Designing an antibody Fv against the chaperone NapD

The site on NapD, a chaperone from Pseudomonadota, poses a mixed chemical problem. Much of it is β-strand, with valines and tyrosines lying among glutamates and other polar groups. A binder has to cover the nonpolar surface while compensating the polar groups for the water they lose.

The target sequence is: MNIASLVVRAKPEDFAVVHDFLKQVPGVEVQGESLETGRIVVTVEDGEGWSVTDSILKVNLGPRVQGVTLAYEYTDEGLENLEA

The starting design is: VH: QVQLVESGGGVVRPGRSLRLSCAASGFTFSSYRMNWVRQAPGKGLEWVAYISDNSSRKYYRDSVKGRFTISRDDSKNTLYLQMNSLRTEDTAVYYCARKGIVEIGPPTHHAGLDVWGLGTTVTVSS VL: DIVMTQSPLSLSVTPGEPASISCRSSQSLLLFDDIYLLDWYLQKPGHSPQLLIYLASNRDSGVPDRFSGSGSGTEYTLKISRVEAEDVGVYYCMQSIRTPHTFGQGTKLEIK

This is the structural model for those sequences.
């Protein structure tokens, strides 16, 4: 189980377009926004039929998205331990 | 006055269905994310389901996935929980709760379940 | 699932004395910067839960200033500087950073 938080940057006038897009990306939840700084803070969690990595990519490719910064990432089940 | 009022609880046998309603008033319902939280007799709080303000996102706890459906009708200011294939372990008081919107400087955040209903009791027994 | 562990599960406090309740999460609740998705709720006997603290340290409107929240990462504390009779009930922490959203087991506060 993986989770990430992202800071999505966009122009204030594009927030409506970006919000509508983000609502379509699997596992993405908007947690906060700032028109003043042009930032939208989201969490991305994995789930059935999608991955955090795929959804982060979709967020990066969103219409009117100027950039995406990974603010925090957690990998569950000790992926570094590779229980295989 | 901001208010949530649940209804639709009752006593049913396992395998049956119930539909819970939560009537909202005193705020712009369509702007808020909504939740169902339950509490079994003598037990703690348990999150059940969540729906986003535009209904594009619905999340459920694993034990109710495939059996429960959260929905909303913003024209009626009403949140719903359709509960199918009910089990004895679904016995609880069911609360609807609003996810608050707060400002802590920029940015604005979604935080805290700031308004709760009084709850409606669901009893599933053979 | 993120496990939320409260301590103590029960406490009995003399009126006017402080109380402290801790909540530990199985993983960090950090959103970004110093924002943590951790709430505190009080359920008074016979009542629905009510929000006390959101985002770890912010009091909800109308909550007395004797309540304060603190913490970061995986450890959080609710403090009551001077317990009053109306503070009796069960206190819950809750995380909302990952689904399923999860509550702690609850801490029952009583007056002795």
């Amino acid at each position: 189980m993986n989770i990430a938080s992202l800071v999505v940057r966009a122009k204030p006038e594009d927030f409506a377009v970006v919000h509508d897009f983000l609502k379509q990306v699997p596992g993405v939840e908007v947690q906060g926004e700032s028109l003043e700084t042009g930032r939208i803070v989201v969490t991305v969690e994995d789930g059935e039929g999608w991955s955090v990595t795929d959804s982060i990519l979709k967020v990066n490719l969103g219409p009117r998205v100027q950039g995406v910064t990974l603010a925090y990432e957690y990998t569950d089940e000790g992926l570094e331990n590779l229980e295989a | 006055q901001v208010q949530l009022v649940e209804s639709g609880g009752g006593v049913v046998r396992p395998g049956r269905s119930l539909r819970l309603s939560c009537a909202a008033s005193g705020f712009t319902f369509s702007s808020y994310r909504m939740n169902w939280v339950r509490q079994a007799p003598g037990k703690g709080l348990e999150w059940v389901a969540y729906i986003s303000d535009n209904s594009s996102r619905k999340y459920y706890r694993d034990s109710v996935k495939g059996r429960f459906t959260i929905s909303r009708d913003d024209s009626k200011n009403t949140l719903y929980l359709q509960m199918n294939s009910l089990r004895t372990e679904d016995t609880a008081v069911y609360y609807c709760a609003r996810k608050g919107i707060v400002e802590i400087g920029p940015p604005t955040h979604h935080a805290g379940l700031d308004v709760w209903g009084l709850g409606t009791t669901v009893t599933v027994s053979s | 699932d993120i496990v939320m562990t409260q301590s103590p599960l029960s406490l009995s406090v003399t009126p006017g004395e402080p109380a402290s309740i801790s909540c530990r999460s199985s993983q960090s609740l950090l959103l970004f910067d110093d924002i943590y998705l951790l709430d505190w709720y009080l359920q008074k006997p016979g009542h629905s839960p009510q929000l006390l603290i959101y985002l770890a340290s912010n009091r909800d409107s109308g909550v007395p200033d004797r309540f304060s929240g603190s913490g970061s990462g995986t450890e959080y504390t609710l403090k009551i500087s001077r317990v009053e009779a109306e503070d009796v009930g069960v206190y819950y922490c809750m995380q909302s950073i990952r689904t399923p959203h999860t509550f702690g087991q609850g801490t029952k506060l009583e007056i002795k």

All structures and changes in binding described here are predictions from computation, not measurements. Binder residues carry H: or L: for the heavy or light chain, numbered sequentially along each, and unprefixed residues belong to NapD. Each trial makes one mutation in the baseline, the best design so far.

Trial 1 puts tryptophan in place of H:Arg57, a CDR-H2 residue that hydrogen-bonds to the backbone of Leu22, Lys23, Val25 and Val28 and rests against Lys23. Predicted binding is far weaker, and the mutation is dropped. The variant cannot be placed reliably on the target, so its contacts are unknown. Arginine probably suits the backbone carbonyls at this helix end, which a bulky indole with a single donor would serve poorly.

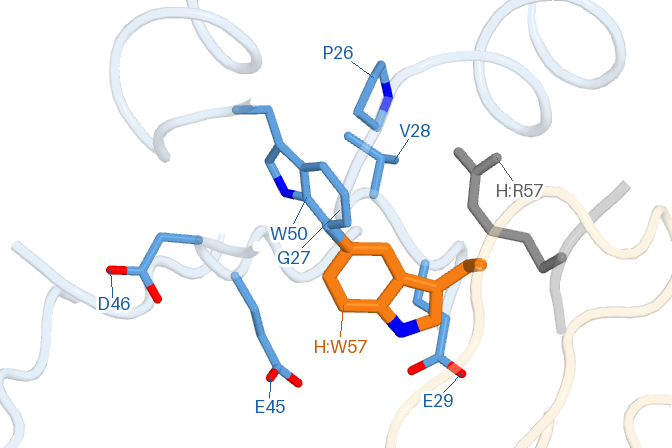
Tryptophan (orange) in place of H:Arg57 (gray), with target residues in blue, including Pro26, Gly27, Val28 and Glu29. Dashes in these pictures mark polar contacts in a single prediction; a bond that most other predictions lack is treated as absent in the text.

Trial 2 tests glycine in place of L:Asp34, which sits in CDR-L1 without a lasting contact to NapD. The change is predicted to be tolerated, and the baseline stands. Glycine also stays clear of the target, and although a little heavy-chain packing is lost, this side chain seems dispensable.

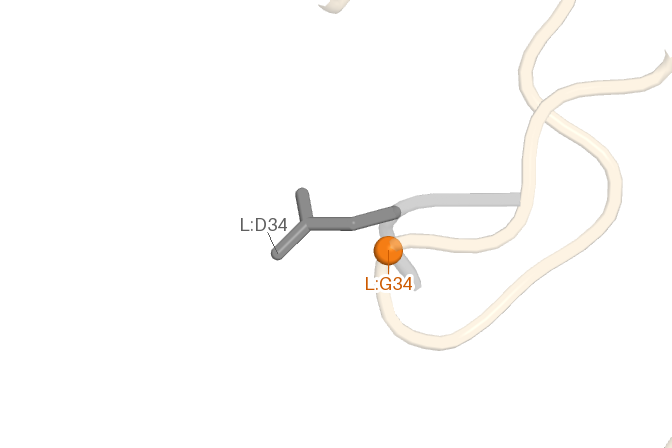
Glycine in place of L:Asp34, with no target residue near enough to show.

Trial 3 introduces serine in place of L:Arg98, a CDR-L3 residue lying against Met1 and Ile3. The variant ranks about the same and is not kept. Serine hydrogen-bonds to Glu45, which may offset the packing given up.

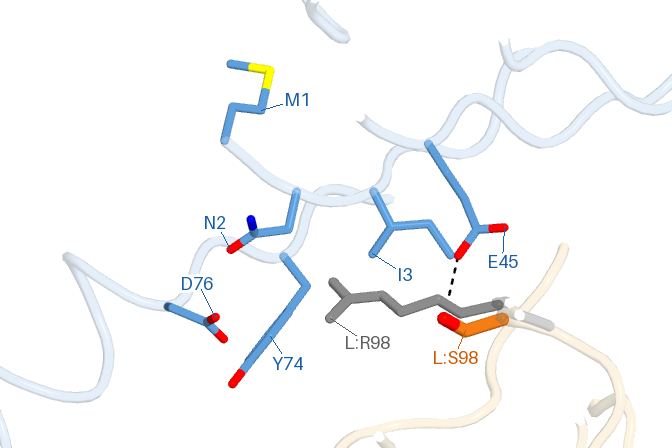
Serine in place of L:Arg98, with target residues including Met1, Ile3 and Glu45.

In trial 4, glutamate goes in place of H:Arg33 in CDR-H1, which forms a salt bridge with Glu29 and a hydrogen bond to the Val30 backbone. Predicted binding is essentially unchanged, and arginine stays. The glutamate sits near the like charge of Glu29, and H:Tyr50 and H:Arg57 lose hydrogen bonds. However, H:Asp53 gains a salt bridge to Lys23, while H:Ser56 and H:Tyr59 bond to the target backbone, so the rearrangement may compensate for the repulsion.

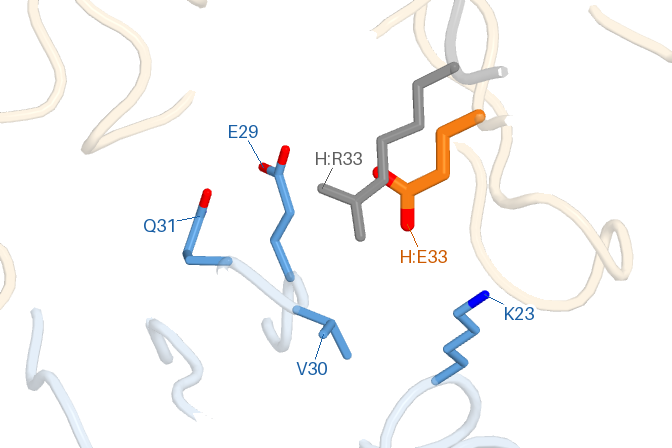
Glutamate in place of H:Arg33, with the target's Lys23, Glu29, Val30 and Gln31.

Trial 5 puts phenylalanine in place of L:Leu31, a CDR-L1 residue that nestles against Gln31 and Val41 and bonds through its backbone to Ser5. The variant ranks far worse and is discarded. No dependable model of the complex emerges, but a plausible explanation is that the larger, rigid ring cannot fit where leucine meets the sheet.

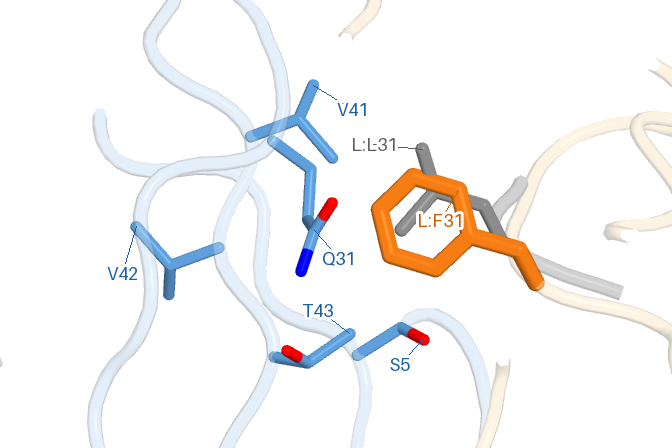
Phenylalanine in place of L:Leu31, with target residues including Ser5, Gln31 and Val41.

Trial 6 tests serine in place of H:His109, a CDR-H3 residue that only grazes Gln31 and Gly32. The mutation is predicted to be tolerated but is not adopted. Serine brushes the same residues, suggesting that neither side chain contributes much in this baseline.

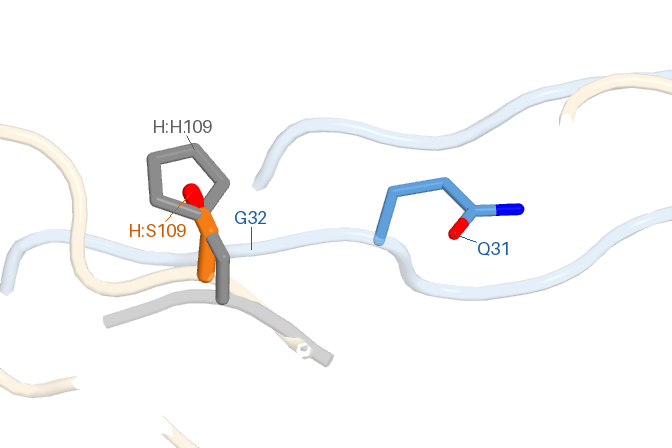
Serine in place of H:His109, with the target's Gln31 and Gly32.

Trial 7 introduces phenylalanine in place of L:Leu30, which leans on Tyr72 from CDR-L1. The variant is predicted to bind more tightly and becomes the baseline. Phenylalanine keeps the same partner, and its flat ring probably fits against the tyrosine better than branched leucine does.

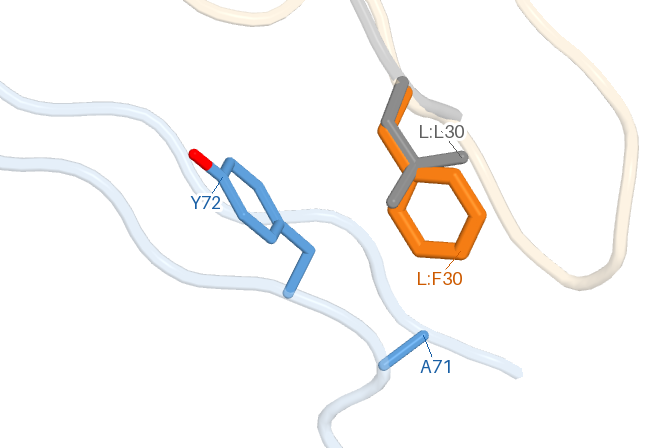
Phenylalanine in place of L:Leu30, with the target's Ala71 and Tyr72.

In trial 8, glycine goes in place of nearby L:Phe32, which covers Val7 and Val41. The mutation is predicted to be damaging, so phenylalanine stays. Glycine makes no persistent contact, presumably leaving this hydrophobic patch uncovered and perhaps loosening the loop.

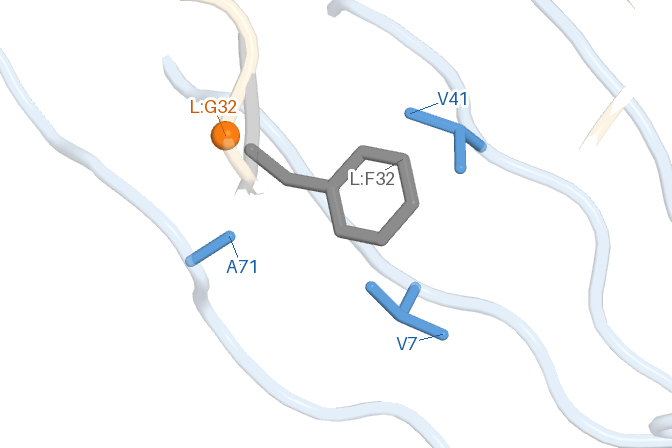
Glycine in place of L:Phe32, with the target's Val7, Val41 and Ala71.

Trial 9 puts methionine in place of H:Arg57, which still bonds to the backbone of Leu22, Lys23, Val25 and Val28. This variant is predicted to bind more weakly and is set aside. Methionine settles against Pro26, and H:Asp53, H:Ser56 and H:His110 gain contacts without making up the loss. Together with the tryptophan result, this suggests that the position needs arginine's hydrogen-bond donors more than hydrophobic bulk.

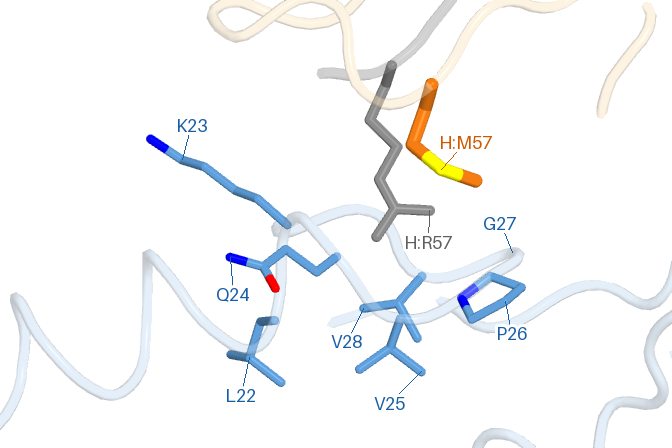
Methionine in place of H:Arg57, with the target segment from Leu22 to Val28.

Trial 10 tests lysine in place of H:Arg33, the partner of Glu29 and the Val30 backbone. The ranking hardly moves, and the baseline stands. Lysine reproduces both interactions, though H:Arg57 loses its bond to Leu22. Since glutamate is also tolerated here, the salt bridge appears replaceable.

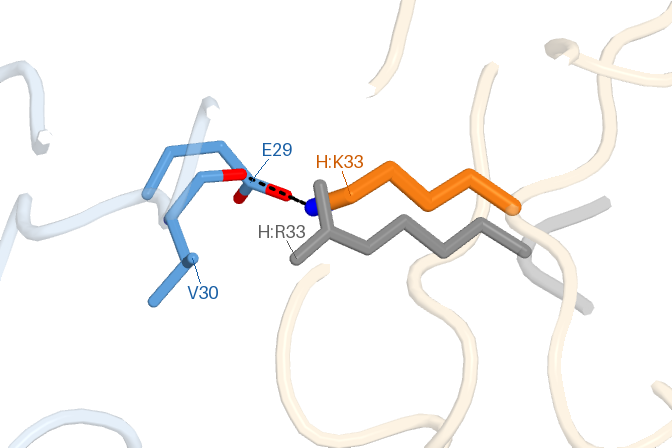
Lysine in place of H:Arg33, with the target's Glu29 and Val30.

Trial 11 introduces phenylalanine in place of H:Asn54, a CDR-H2 residue resting on Lys23. Predicted binding is about the same, and asparagine is retained. The ring only skims Lys23, while H:Tyr59 gains a hydrogen bond to Glu29. The added bulk apparently finds little surface to bury.

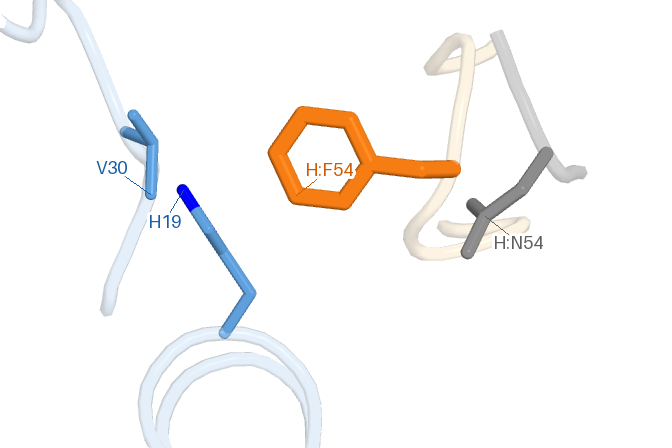
Phenylalanine in place of H:Asn54, with the old binder overlaid on the new pose and the target's His19 and Val30 shown.

In trial 12, asparagine goes in place of L:Phe30, which lies against Tyr72. The two designs rank about equally, so phenylalanine remains. Asparagine both touches and hydrogen-bonds to Tyr72, its backbone bonds to Tyr74, and L:Ser28 moves from Tyr72 to Tyr74. Polar bonding thus seems able to substitute for ring packing here.

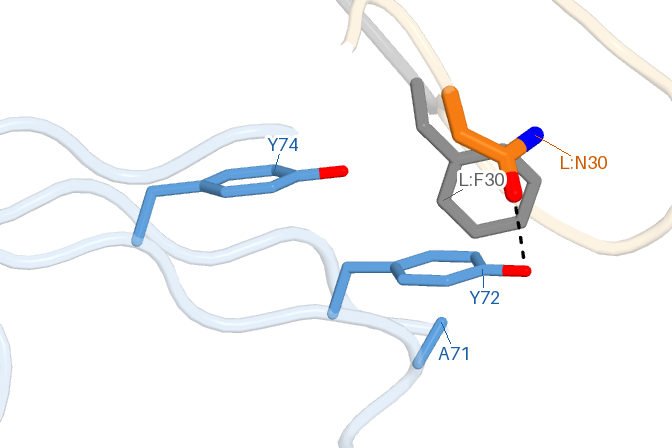
Asparagine in place of L:Phe30, with the target's Ala71, Tyr72 and Tyr74.

Trial 13 puts aspartate in place of L:Leu37, a CDR-L1 residue in contact with Gln31. Predicted binding is weaker, and leucine stays. Aspartate loses that contact and H:Asn54 leaves Lys23, although L:Asp33 gains a salt bridge to Arg39. A short, charged side chain is probably a poor replacement for leucine's nonpolar surface beside Gln31.

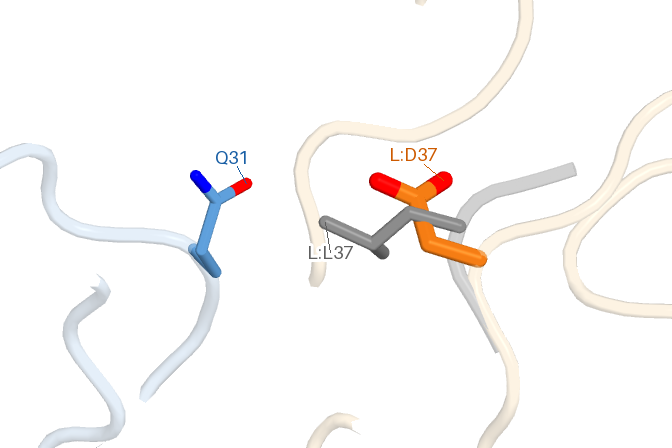
Aspartate in place of L:Leu37, with the target's Gln31.

Trial 14 tests proline in place of H:Tyr50, a CDR-H2 residue that presses against Glu29 and hydrogen-bonds to it. The mutation is predicted to be advantageous and joins L:Phe30 in the baseline. Proline has no stable contact with NapD, so the contacts do not explain the gain.

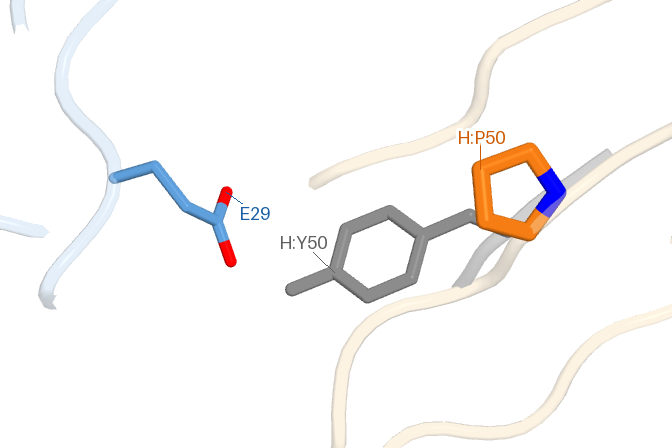
Proline in place of H:Tyr50, with the target's Glu29.

Trial 15 introduces tryptophan in place of H:Pro107, a CDR-H3 residue that touches Glu33 in the current baseline. Predicted binding is far stronger, and the mutation is kept. Tryptophan spreads over Gly32, Glu33 and Ser34 and reaches Arg39 and Val41. Nearby, H:Pro106 meets Glu36, and H:His109 contacts Gly32 and bonds to the Gln31 backbone, while L:Arg98 loses a bond to Asn2. Because Gly32 lacks a side chain, it probably leaves room for the broad indole to lie across the strands.

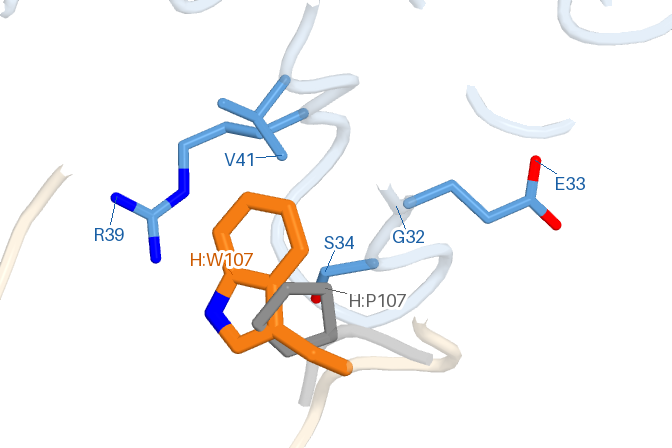
Tryptophan in place of H:Pro107, with the target's Gly32, Glu33, Ser34, Arg39 and Val41.

The best design overall carries L:Phe30, H:Pro50 and H:Trp107, and it ranks far better than the start. Its sequence is: VH: QVQLVESGGGVVRPGRSLRLSCAASGFTFSSYRMNWVRQAPGKGLEWVAPISDNSSRKYYRDSVKGRFTISRDDSKNTLYLQMNSLRTEDTAVYYCARKGIVEIGPWTHHAGLDVWGLGTTVTVSS VL: DIVMTQSPLSLSVTPGEPASISCRSSQSLFLFDDIYLLDWYLQKPGHSPQLLIYLASNRDSGVPDRFSGSGSGTEYTLKISRVEAEDVGVYYCMQSIRTPHTFGQGTKLEIK

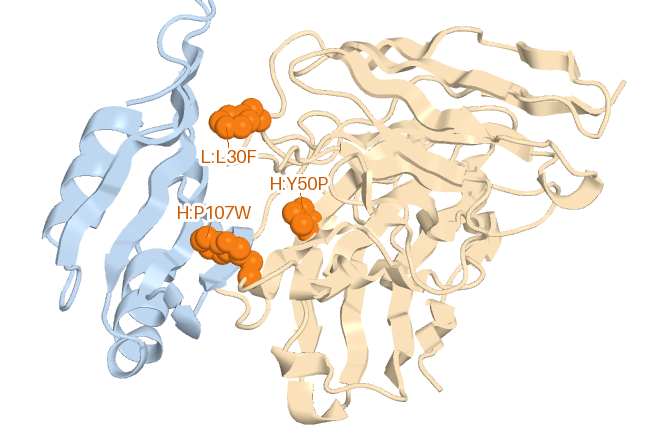
The whole final complex, with NapD pale blue, the binder pale orange and the side chains that differ from the start as orange spheres.

The predictions favor a binder that satisfies NapD's exposed backbone and covers its sheet. H:Arg57 supplies donors at the helix end, while H:Thr108 and H:His110 pair backbone to backbone with Glu33 and Gln31. Around Val41 and Gln31, the favored side chains are hydrophobic and matched in size: a broad ring at H:Trp107, an aromatic at L:Phe32, and leucines at L:Leu31 and L:Leu37. Beside Tyr72, L:Phe30 ranks above leucine, with asparagine a comparable alternative. H:Pro50 is favored for reasons that remain unclear, and the charges of H:Arg33 and L:Arg98 appear negotiable. The predictions argue against trading H:Arg57 for a hydrophobic residue, enlarging L:Leu31 to a ring, stripping the side chain from L:Phe32, or replacing L:Leu37 with an acid.